# A minibinder for the gamma subunit of 2-oxoacid:ferredoxin oxidoreductase

The binder covers a surface made of several loops, one of them rich in glycine, and the helices beside them. Exposed backbone lies next to hydrophobic and positively charged side chains. This surface belongs to the gamma subunit of 2-oxoacid:ferredoxin oxidoreductase from an Oscillospiraceae bacterium.

Target sequence: MAVNHQITIAGFGGQGIQFTGKFLIYAGMKAGYEVSCIPSYGPEMRGGTSACFVVVSDDKIGSPIFSDPSILIAMNGPSFDKYEMTTASGGYTFVDSSLVERKSTREDVTTVYVPATRVAKENGISSLANMVMVGKILKETGIFTYELMEEVMPKLVSAKRPQMIETNLKAIRLGMEL

Starting binder, 73 residues: GDEEIEKLLKELSKIEDVQEQYYKVMEFIKGKSKEEIEEIIEKMYDKIPKFFPDPDRNANLEFVLEQILDDVQ

Co-folded model of the target and the binder:
């Protein structure tokens, strides 16, 4: 069947938004897909809101721009407020319930509330709420396998800091178990 | 220089919240070129063990610095 994932990742600076986008790109490429990532930042977004718009497709990507993601990843309240209504009908919205108490009114979208920040903090990996979120996304959507995450992670972490590979994979496993 | 980076790391060691650490570093590098930022962060990596002996806090700060490098690219 045709594969076309349009993924919006949004949050504040320091929530791993750009790293998550890069990770999904590398995973998509390793799986043999066409990929694109457009970061959304500039002078007005310095130290503030960050977003990344990712496409993973088994066909040539004509336009990397989309307004109706099949998967939204909202790491905080402002991002959830901004992007919640953009999720395509039948799509997924993942939101960090550690930081957001408001519930979606979308009945046409599968909204998944993930306590990613709390779980990361409880497990000594406070900086990796984004990767906990990735783990839950794998479980709920099946977009990629855990084994693919193991293959990709060494390519994204500095060769000088190889210990970070297992820590990121731990975060993913924690999210898969939620 | 090295003295300013060590002062920054000492200040970061007193901060528990990784988001607050992120913004503290962002303030320190505000207005610097990409080349200057990369040099500062590499020096910070080298010095982290001196100020962050706890393995979890050490690793979390390293991830914060990687996130900064991704965000300023």
């Amino acid at each position: 069947m045709a594969v076309n994932h349009q993924i919006t990742i949004a949050g504040f600076g320091g929530q791993g938004i750009q790293f998550t986008g890069k990770f999904l790109i590398y995973a998509g490429m390793k799986a043999g897909y066409e990929v694109s990532c457009i970061p959304s930042y500039g002078p007005e977004m310095r130290g503030g809101t960050s977003a990344c718009f990712v496409v993973v497709s088994d066909d040539k990507i004509g336009s990397p721009i989309f307004s109706d993601p099949s998967i939204l990843i909202a790491m905080n309240g402002p991002s959830f407020d901004k992007y919640e209504m953009t999720t395509a009908s039948g799509g997924y919205t993942f939101v960090d319930s550690s930081l957001v108490e408001r519930k979606s009114t979308r009945e046409d979208v599968t909204t998944v509330y993930v306590p990613a920040t709390r779980v990361a903090k409880e497990n000594g990996i406070s900086s990796l709420a984004n990767m906990v979120m990735v783990g839950k996304i794998l479980k709920e959507t099946g977009i990629f396998t855990y084994e693919l995450m193991e293959e990709v992670m060494p390519k994204l972490v500095s060769a000088k800091r190889p210990q970070m590979i297992e820590t990121n994979l731990k975060a993913i496993r924690l999210g898969m178990e939620l | 220089g090295d003295e300013e980076i060590e002062k920054l790391l000492k200040e970061l060691s007193k901060i528990e919240d990784v988001q607050e650490q992120y913004y503290k570093v962002m303030e320190f590098i505000k207005g610097k070129s990409k080349e200057e930022i990369e040099e500062i962060i590499e020096k910070m990596y080298d010095k982290i063990p001196k100020f962050f002996p706890d393995p979890d806090r050490n690793a979390n700060l390293e991830f914060v610095l990687e996130q900064i490098l991704d965000d300023v690219q």

Every structure and outcome here is a computational prediction, not a measurement.

The binder's second helix faces the target's glycine-rich loop, F12 to G16, and its third reaches target K160 and R161. Its fourth runs past the target's G124 to L128 loop and the helical residues Q163, M164, T167, F19 and K22. Each mutant is built on the current lead, initially the starting design, and compared with it. All changes are in the binder.

## The loop from G124 to L128

V18I lengthens a second-helix valine that rests against target S127. Binding is predicted to stay about the same. The isoleucine reaches S126 as well, but the extra contact seems to add little, and the starting design remains the current lead.

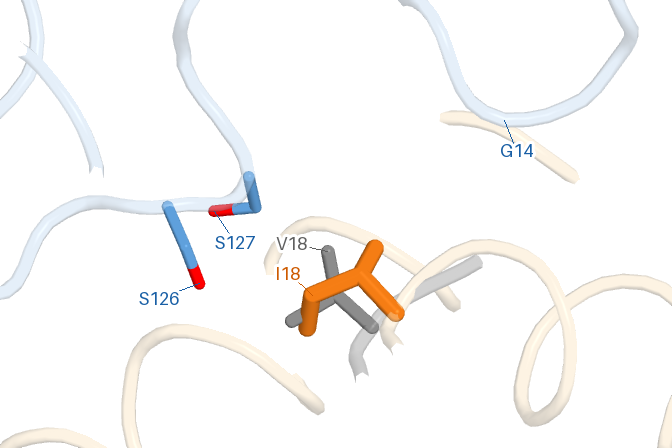
V18I beside target G14, S126 and S127, with the old side chain in gray, the new one in orange and target residues in blue. In every panel, a dashed line is a polar contact in that particular model; the discussion ignores those that don't recur across predictions.

D56Q replaces a fourth-helix aspartate lying against target G124. The calculation has no real preference between the two. The glutamine only grazes target N123 and G124, suggesting that neither the charge nor the contact matters much here. D56 stays.

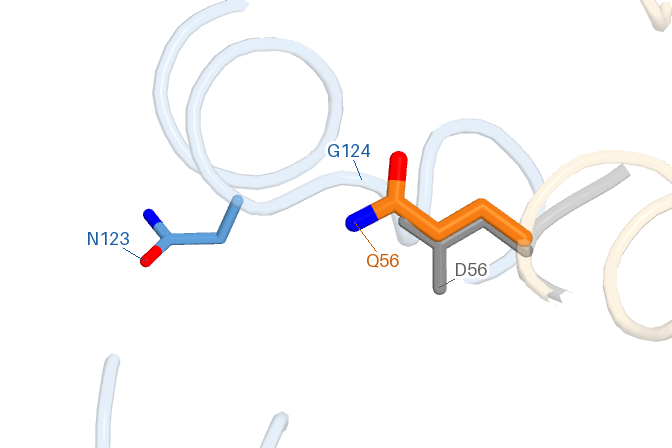
D56Q with target N123 and G124.

N60I alters a fourth-helix asparagine that hydrogen bonds to the backbone of target G124, S126 and S127 and to the S127 side chain, while touching I125. The change is predicted to impair binding severely and is discarded. Isoleucine merely brushes G124 and S127. A hydrocarbon side chain cannot hydrogen bond, so it probably leaves the loop's polar groups without partners.

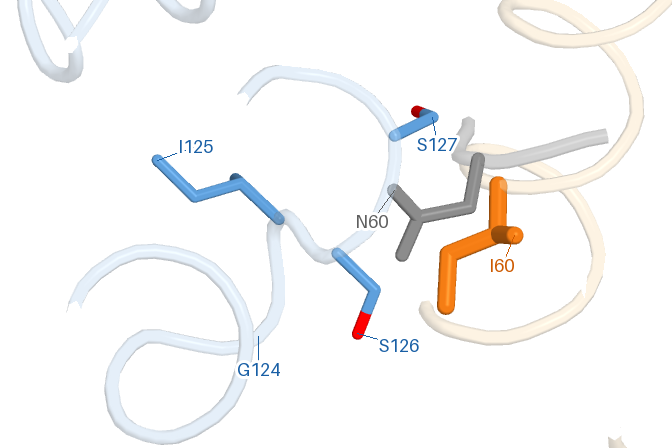
N60I with target G124, I125, S126 and S127.

## The basic patch and the helix bearing F19

The next mutant combines E42L and Q67M. In the third helix, E42 forms salt bridges with target K160 and R161; in the fourth, Q67 touches target G16 and hydrogen bonds to the S127 backbone. The pair is strongly disfavored by the calculation, and neither change is kept. No reliable binding arrangement emerges, so there are no new contacts to read. Both changes remove polar interactions, and either or both could be responsible.

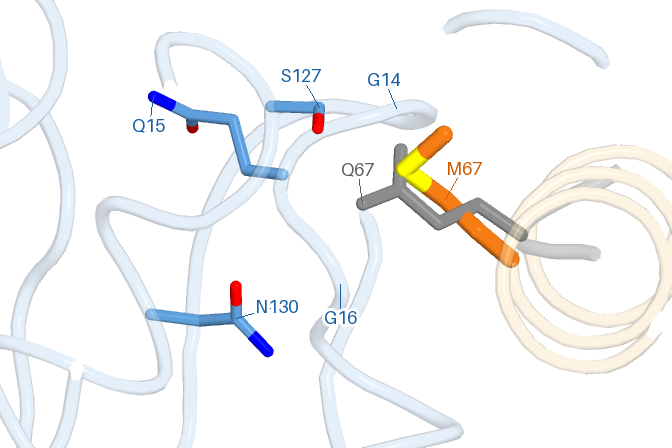
Q67M, overlaid on the current lead's pose, with target G14, Q15, G16, S127 and N130.

D70K reverses a charge near the end of the fourth helix, where the aspartate touches target F19 and forms a salt bridge with K22. Affinity is expected to fall sharply, so D70 stays. The lysine lies against target F19 and K22 and hydrogen bonds to the L156 backbone. Placing a positive charge beside K22 likely costs more than that bond returns.

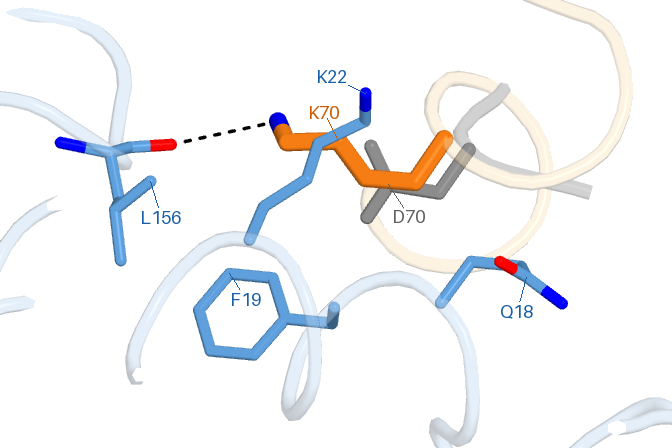
D70K with target Q18, F19, K22 and L156.

## Backbone contacts in the target's loops

N60L puts leucine in place of the asparagine bonded to the target's G124 to S127 stretch. The calculation strongly disfavors it, and it is set aside. Leucine touches target I125 and keeps a bond to S127 through its own backbone, but the side-chain hydrogen bonds vanish, as does the salt bridge from binder E42 to target R161. Hydrophobic contact appears to be a poor substitute here.

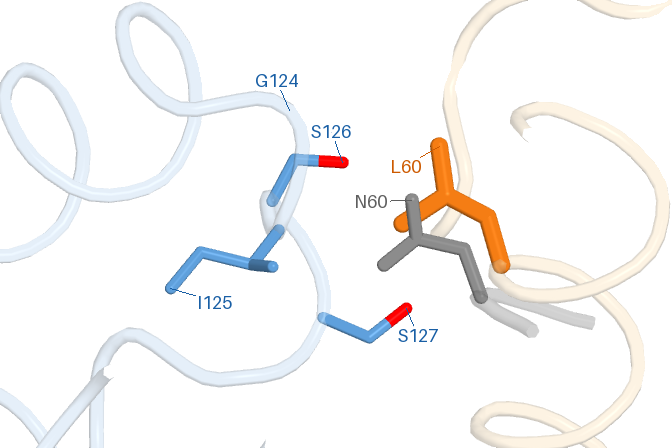
N60L with target G124, I125, S126 and S127.

Y23F removes the hydroxyl from a second-helix tyrosine that only skims target F12, G13 and G47. Predicted binding is essentially unchanged. The phenylalanine settles against target M45, and the hydroxyl seems dispensable. The current lead keeps Y23.

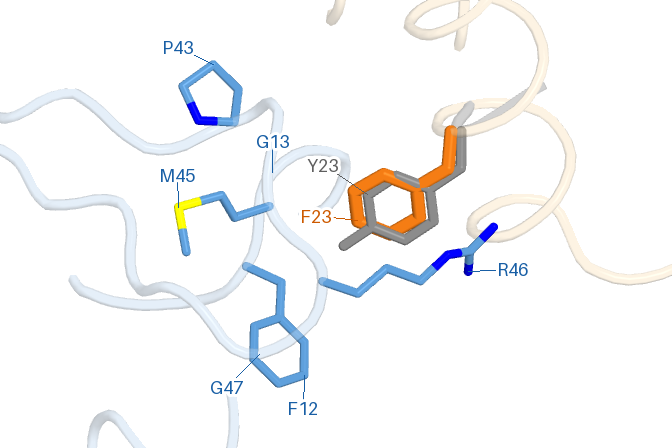
Y23F with target F12, G13, P43, M45, R46 and G47.

N60D keeps the shape of the asparagine that bonds to target G124, S126 and S127, but turns its amide into a carboxylate. This is expected to reduce affinity greatly and is not adopted. Aspartate still hydrogen bonds to S126 and S127, yet loses the bond to the G124 backbone. An amide can both donate and accept hydrogen bonds, whereas a charged carboxylate only accepts and is costly to strip of water. The loop probably needs that donor.

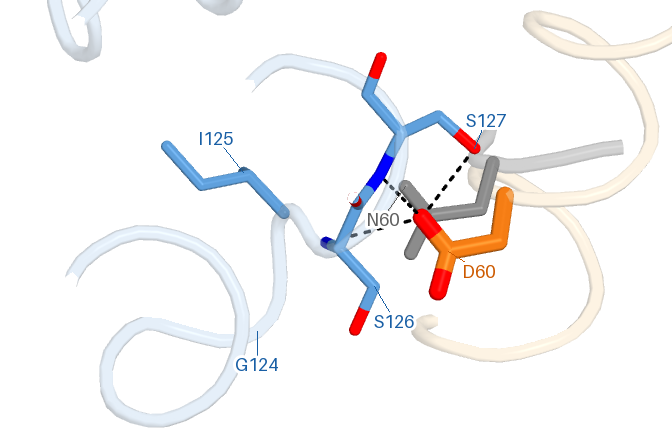
N60D with target G124, I125, S126 and S127.

## The surface around Q163 and M164

F63N replaces a fourth-helix ring that sits against target L128, M164 and T167. The calculation rates the mutant about level with the current lead, which keeps F63. Asparagine still touches L128 and M164 and adds hydrogen bonds to the backbone and side chain of S127. These may offset the lost hydrophobic surface.

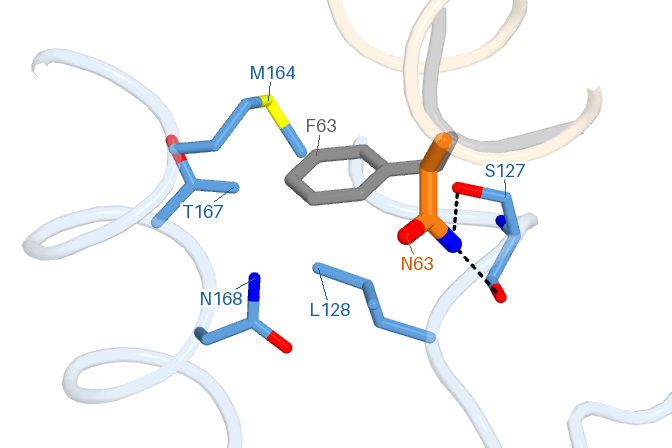
F63N with target S127, L128, M164, T167 and N168.

E62Q neutralizes a fourth-helix glutamate that hydrogen bonds to target Q163. It is predicted to improve binding, and this mutant becomes the current lead. The glutamine makes only glancing contact with target R161, Q163 and M164, so the contacts do not explain the gain. One possibility is that a neutral side chain is easier to shield from water.

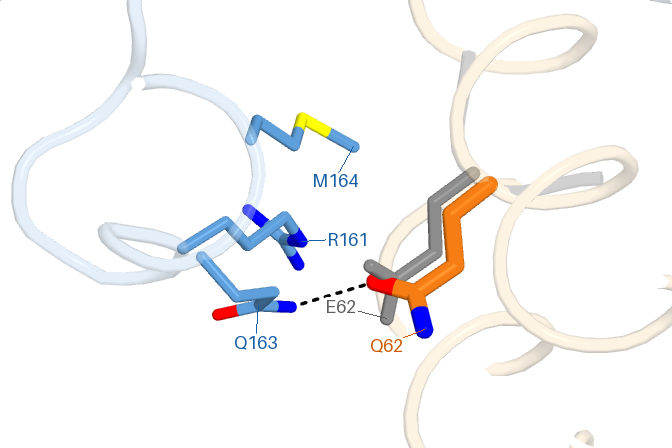
E62Q with target R161, Q163 and M164.

Y45L and F63R come together. Y45, in the third helix, leans on target R161, while F63 covers target L128 and M164. Together they are predicted to impair binding, and both are dropped. Leucine makes no lasting target contact. Arginine hydrogen bonds to S127 and touches L128 and M164, while binder E66 loses its contact with M164. The cost could come from losing the ring beside R161, from putting a charge among hydrophobic residues, or from both.

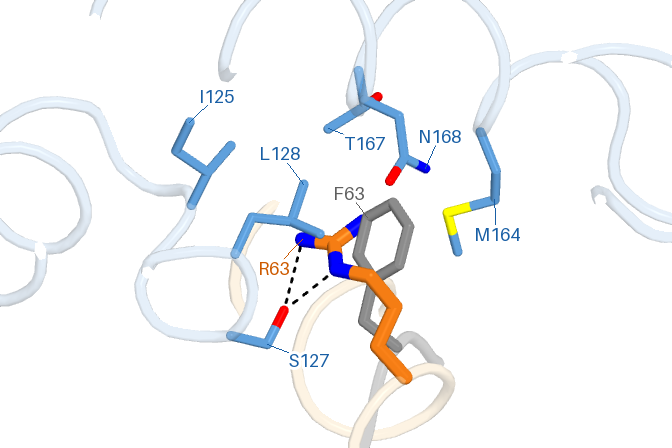
F63R with target I125, S127, L128, M164, T167 and N168.

A59I enlarges a fourth-helix alanine that has no consistent contact with the target. The change is expected to enhance affinity and joins E62Q in the current lead. Isoleucine reaches target Q163, although binder Q67 loses touch with target G16. The larger side chain plausibly fills space that alanine left empty.

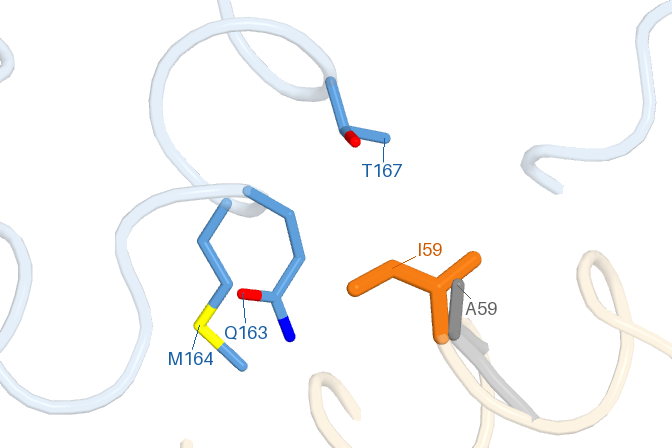
A59I with target Q163, M164 and T167.

F63W is paired with D70G. In the current lead, F63 contacts target S127, L128, M164, T167 and N168, while D70 now only grazes target Q18, F19 and Y41. A large drop in affinity is expected, and the pair is left behind. Tryptophan extends to target F19 and V157, glycine makes no persistent contact, and binder Q67 loses its hydrogen bond to the S127 backbone. The bulky ring may disturb its neighbors, and glycine may weaken the helix; this mutant cannot separate the two.

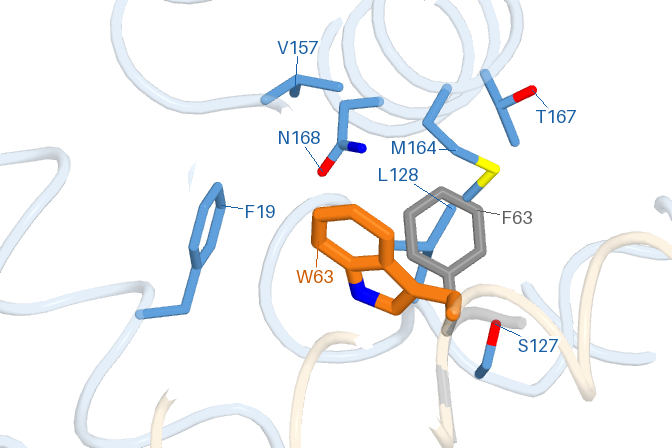
F63W with target F19, S127, L128, V157, M164, T167 and N168.

Q62M replaces the glutamine, which in the current lead's model hydrogen bonds to target Q163. No appreciable shift in binding is predicted, so Q62 stays. Methionine lies along target R161, Q163 and M164 without that bond. Since both neutral residues fare similarly, the earlier gain may owe more to removing the charge than to any particular contact.

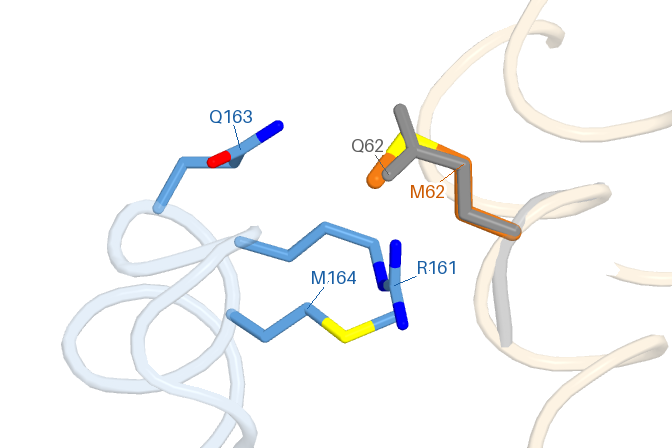
Q62M with target R161, Q163 and M164.

## The glycine-rich loop and its surroundings

Y22L replaces a second-helix tyrosine whose ring lies over target G13 and G14. The calculation strongly disfavors this mutant, and Y22 is retained. The binder can no longer be placed on the target with confidence. Glycines leave the backbone exposed, and a flat ring probably covers it in a way that branched leucine cannot.

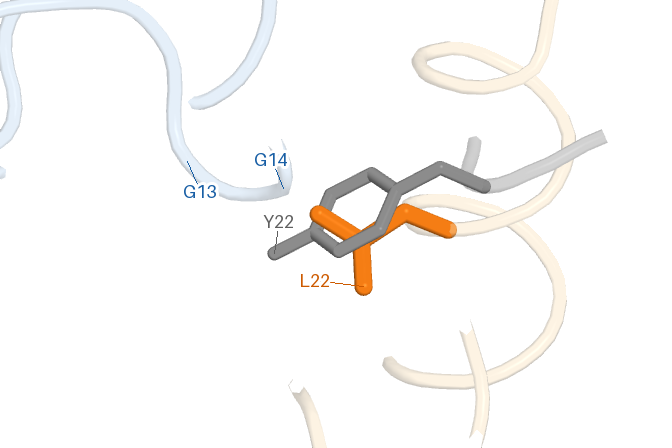
Y22L with target G13 and G14.

Y45E and N60V alter the tyrosine against target R161 and the asparagine bonded to the target's G124 to S127 stretch. The combination is predicted to impair binding heavily and is not carried forward. E45 forms a salt bridge with R161, but binder E42 loses its own. Valine touches only target I125 and makes no hydrogen bonds. Given the single changes at position 60, N60V could account for the loss, though the effect of Y45E remains unknown.

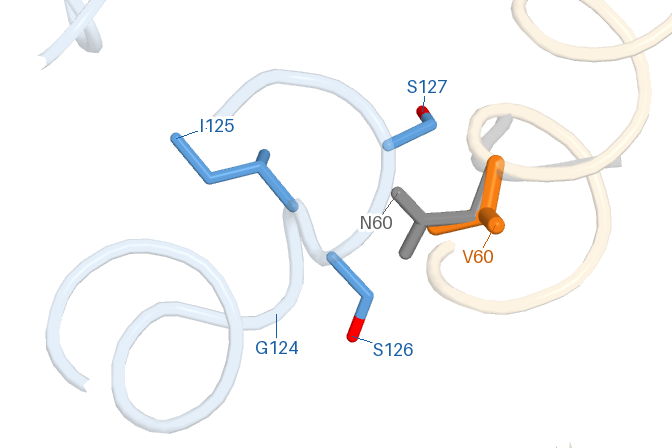
N60V with target G124, I125, S126 and S127.

F63H and D70F change the ring over target L128, M164 and T167 and the aspartate in light contact with target Q18, F19 and Y41. This pair is favored by the calculation, and both enter the current lead. Histidine keeps contact with L128 and M164 and hydrogen bonds to T167. F70 nestles against target Q18, F19, K22 and L156, and binder I59 now also reaches M164 and T167. The new hydrogen bond and the wider hydrophobic contact are both plausible contributors, but neither change is tested alone.

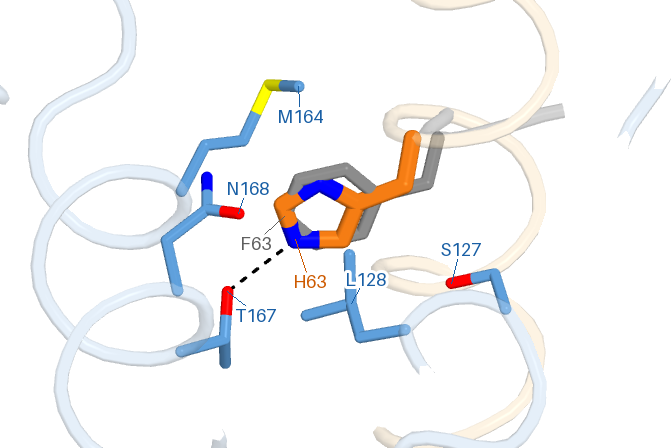
F63H with target S127, L128, M164, T167 and N168.

Y23W and E42W replace a tyrosine now resting on target R46 and the glutamate paired with target R161. The mutant is expected to reduce affinity greatly, so the current lead stands. W23 contacts target G13 instead, while W42 only brushes K160. Losing the salt bridge is a reasonable suspect, although the extra bulk at position 23 may also matter.

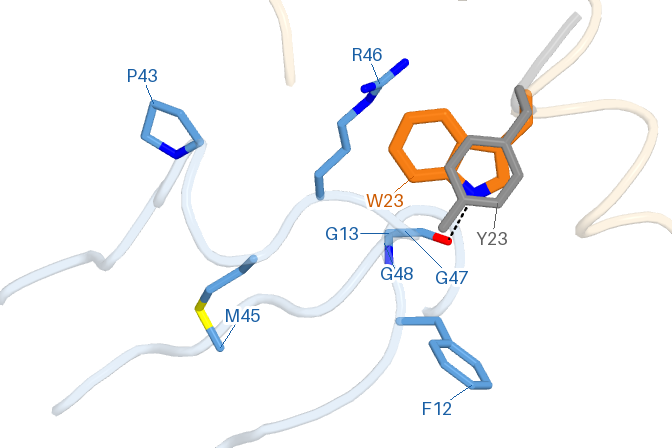
Y23W with target F12, G13, P43, M45, R46, G47 and G48.

## The interface as a whole

The best design carries A59I, E62Q, F63H and D70F, all in the fourth helix. It is predicted to bind far better than the starting design, and its interface is modelled with confidence.

Final binder: GDEEIEKLLKELSKIEDVQEQYYKVMEFIKGKSKEEIEEIIEKMYDKIPKFFPDPDRNINLQHVLEQILFDVQ

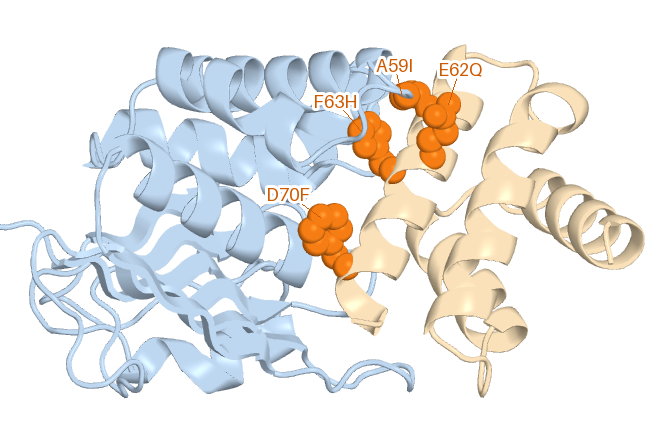
The whole final complex, with the target in pale blue, the binder in pale orange and the side chains that differ from the start as orange spheres.

The predictions most clearly favor keeping two binder residues: N60, whose neutral amide matches the backbone of target G124 to S127, and Y22, whose ring covers target G13 and G14. With less certainty, because they change only in pairs, they also support E42 and Y45 beside target R161 and Q67 bonded to the target S127 backbone.

Along the target's Q163 to T167 surface, the calculations favor a hydrophobic isoleucine at binder position 59 and a neutral residue at 62. Position 63 accepts phenylalanine or asparagine, and histidine there is favored in combination with F70, which covers target F19 and L156. Binder positions 18, 23 and 56 tolerate the conservative changes tried, without predicted gain.

The predictions argue against hydrophobic or acidic residues at binder position 60, leucine at 22, and lysine at 70 next to target K22. Paired changes also suggest caution with arginine or tryptophan at 63, glycine at 70, and hydrophobic replacements for E42, which leave the target's basic patch without that acidic partner.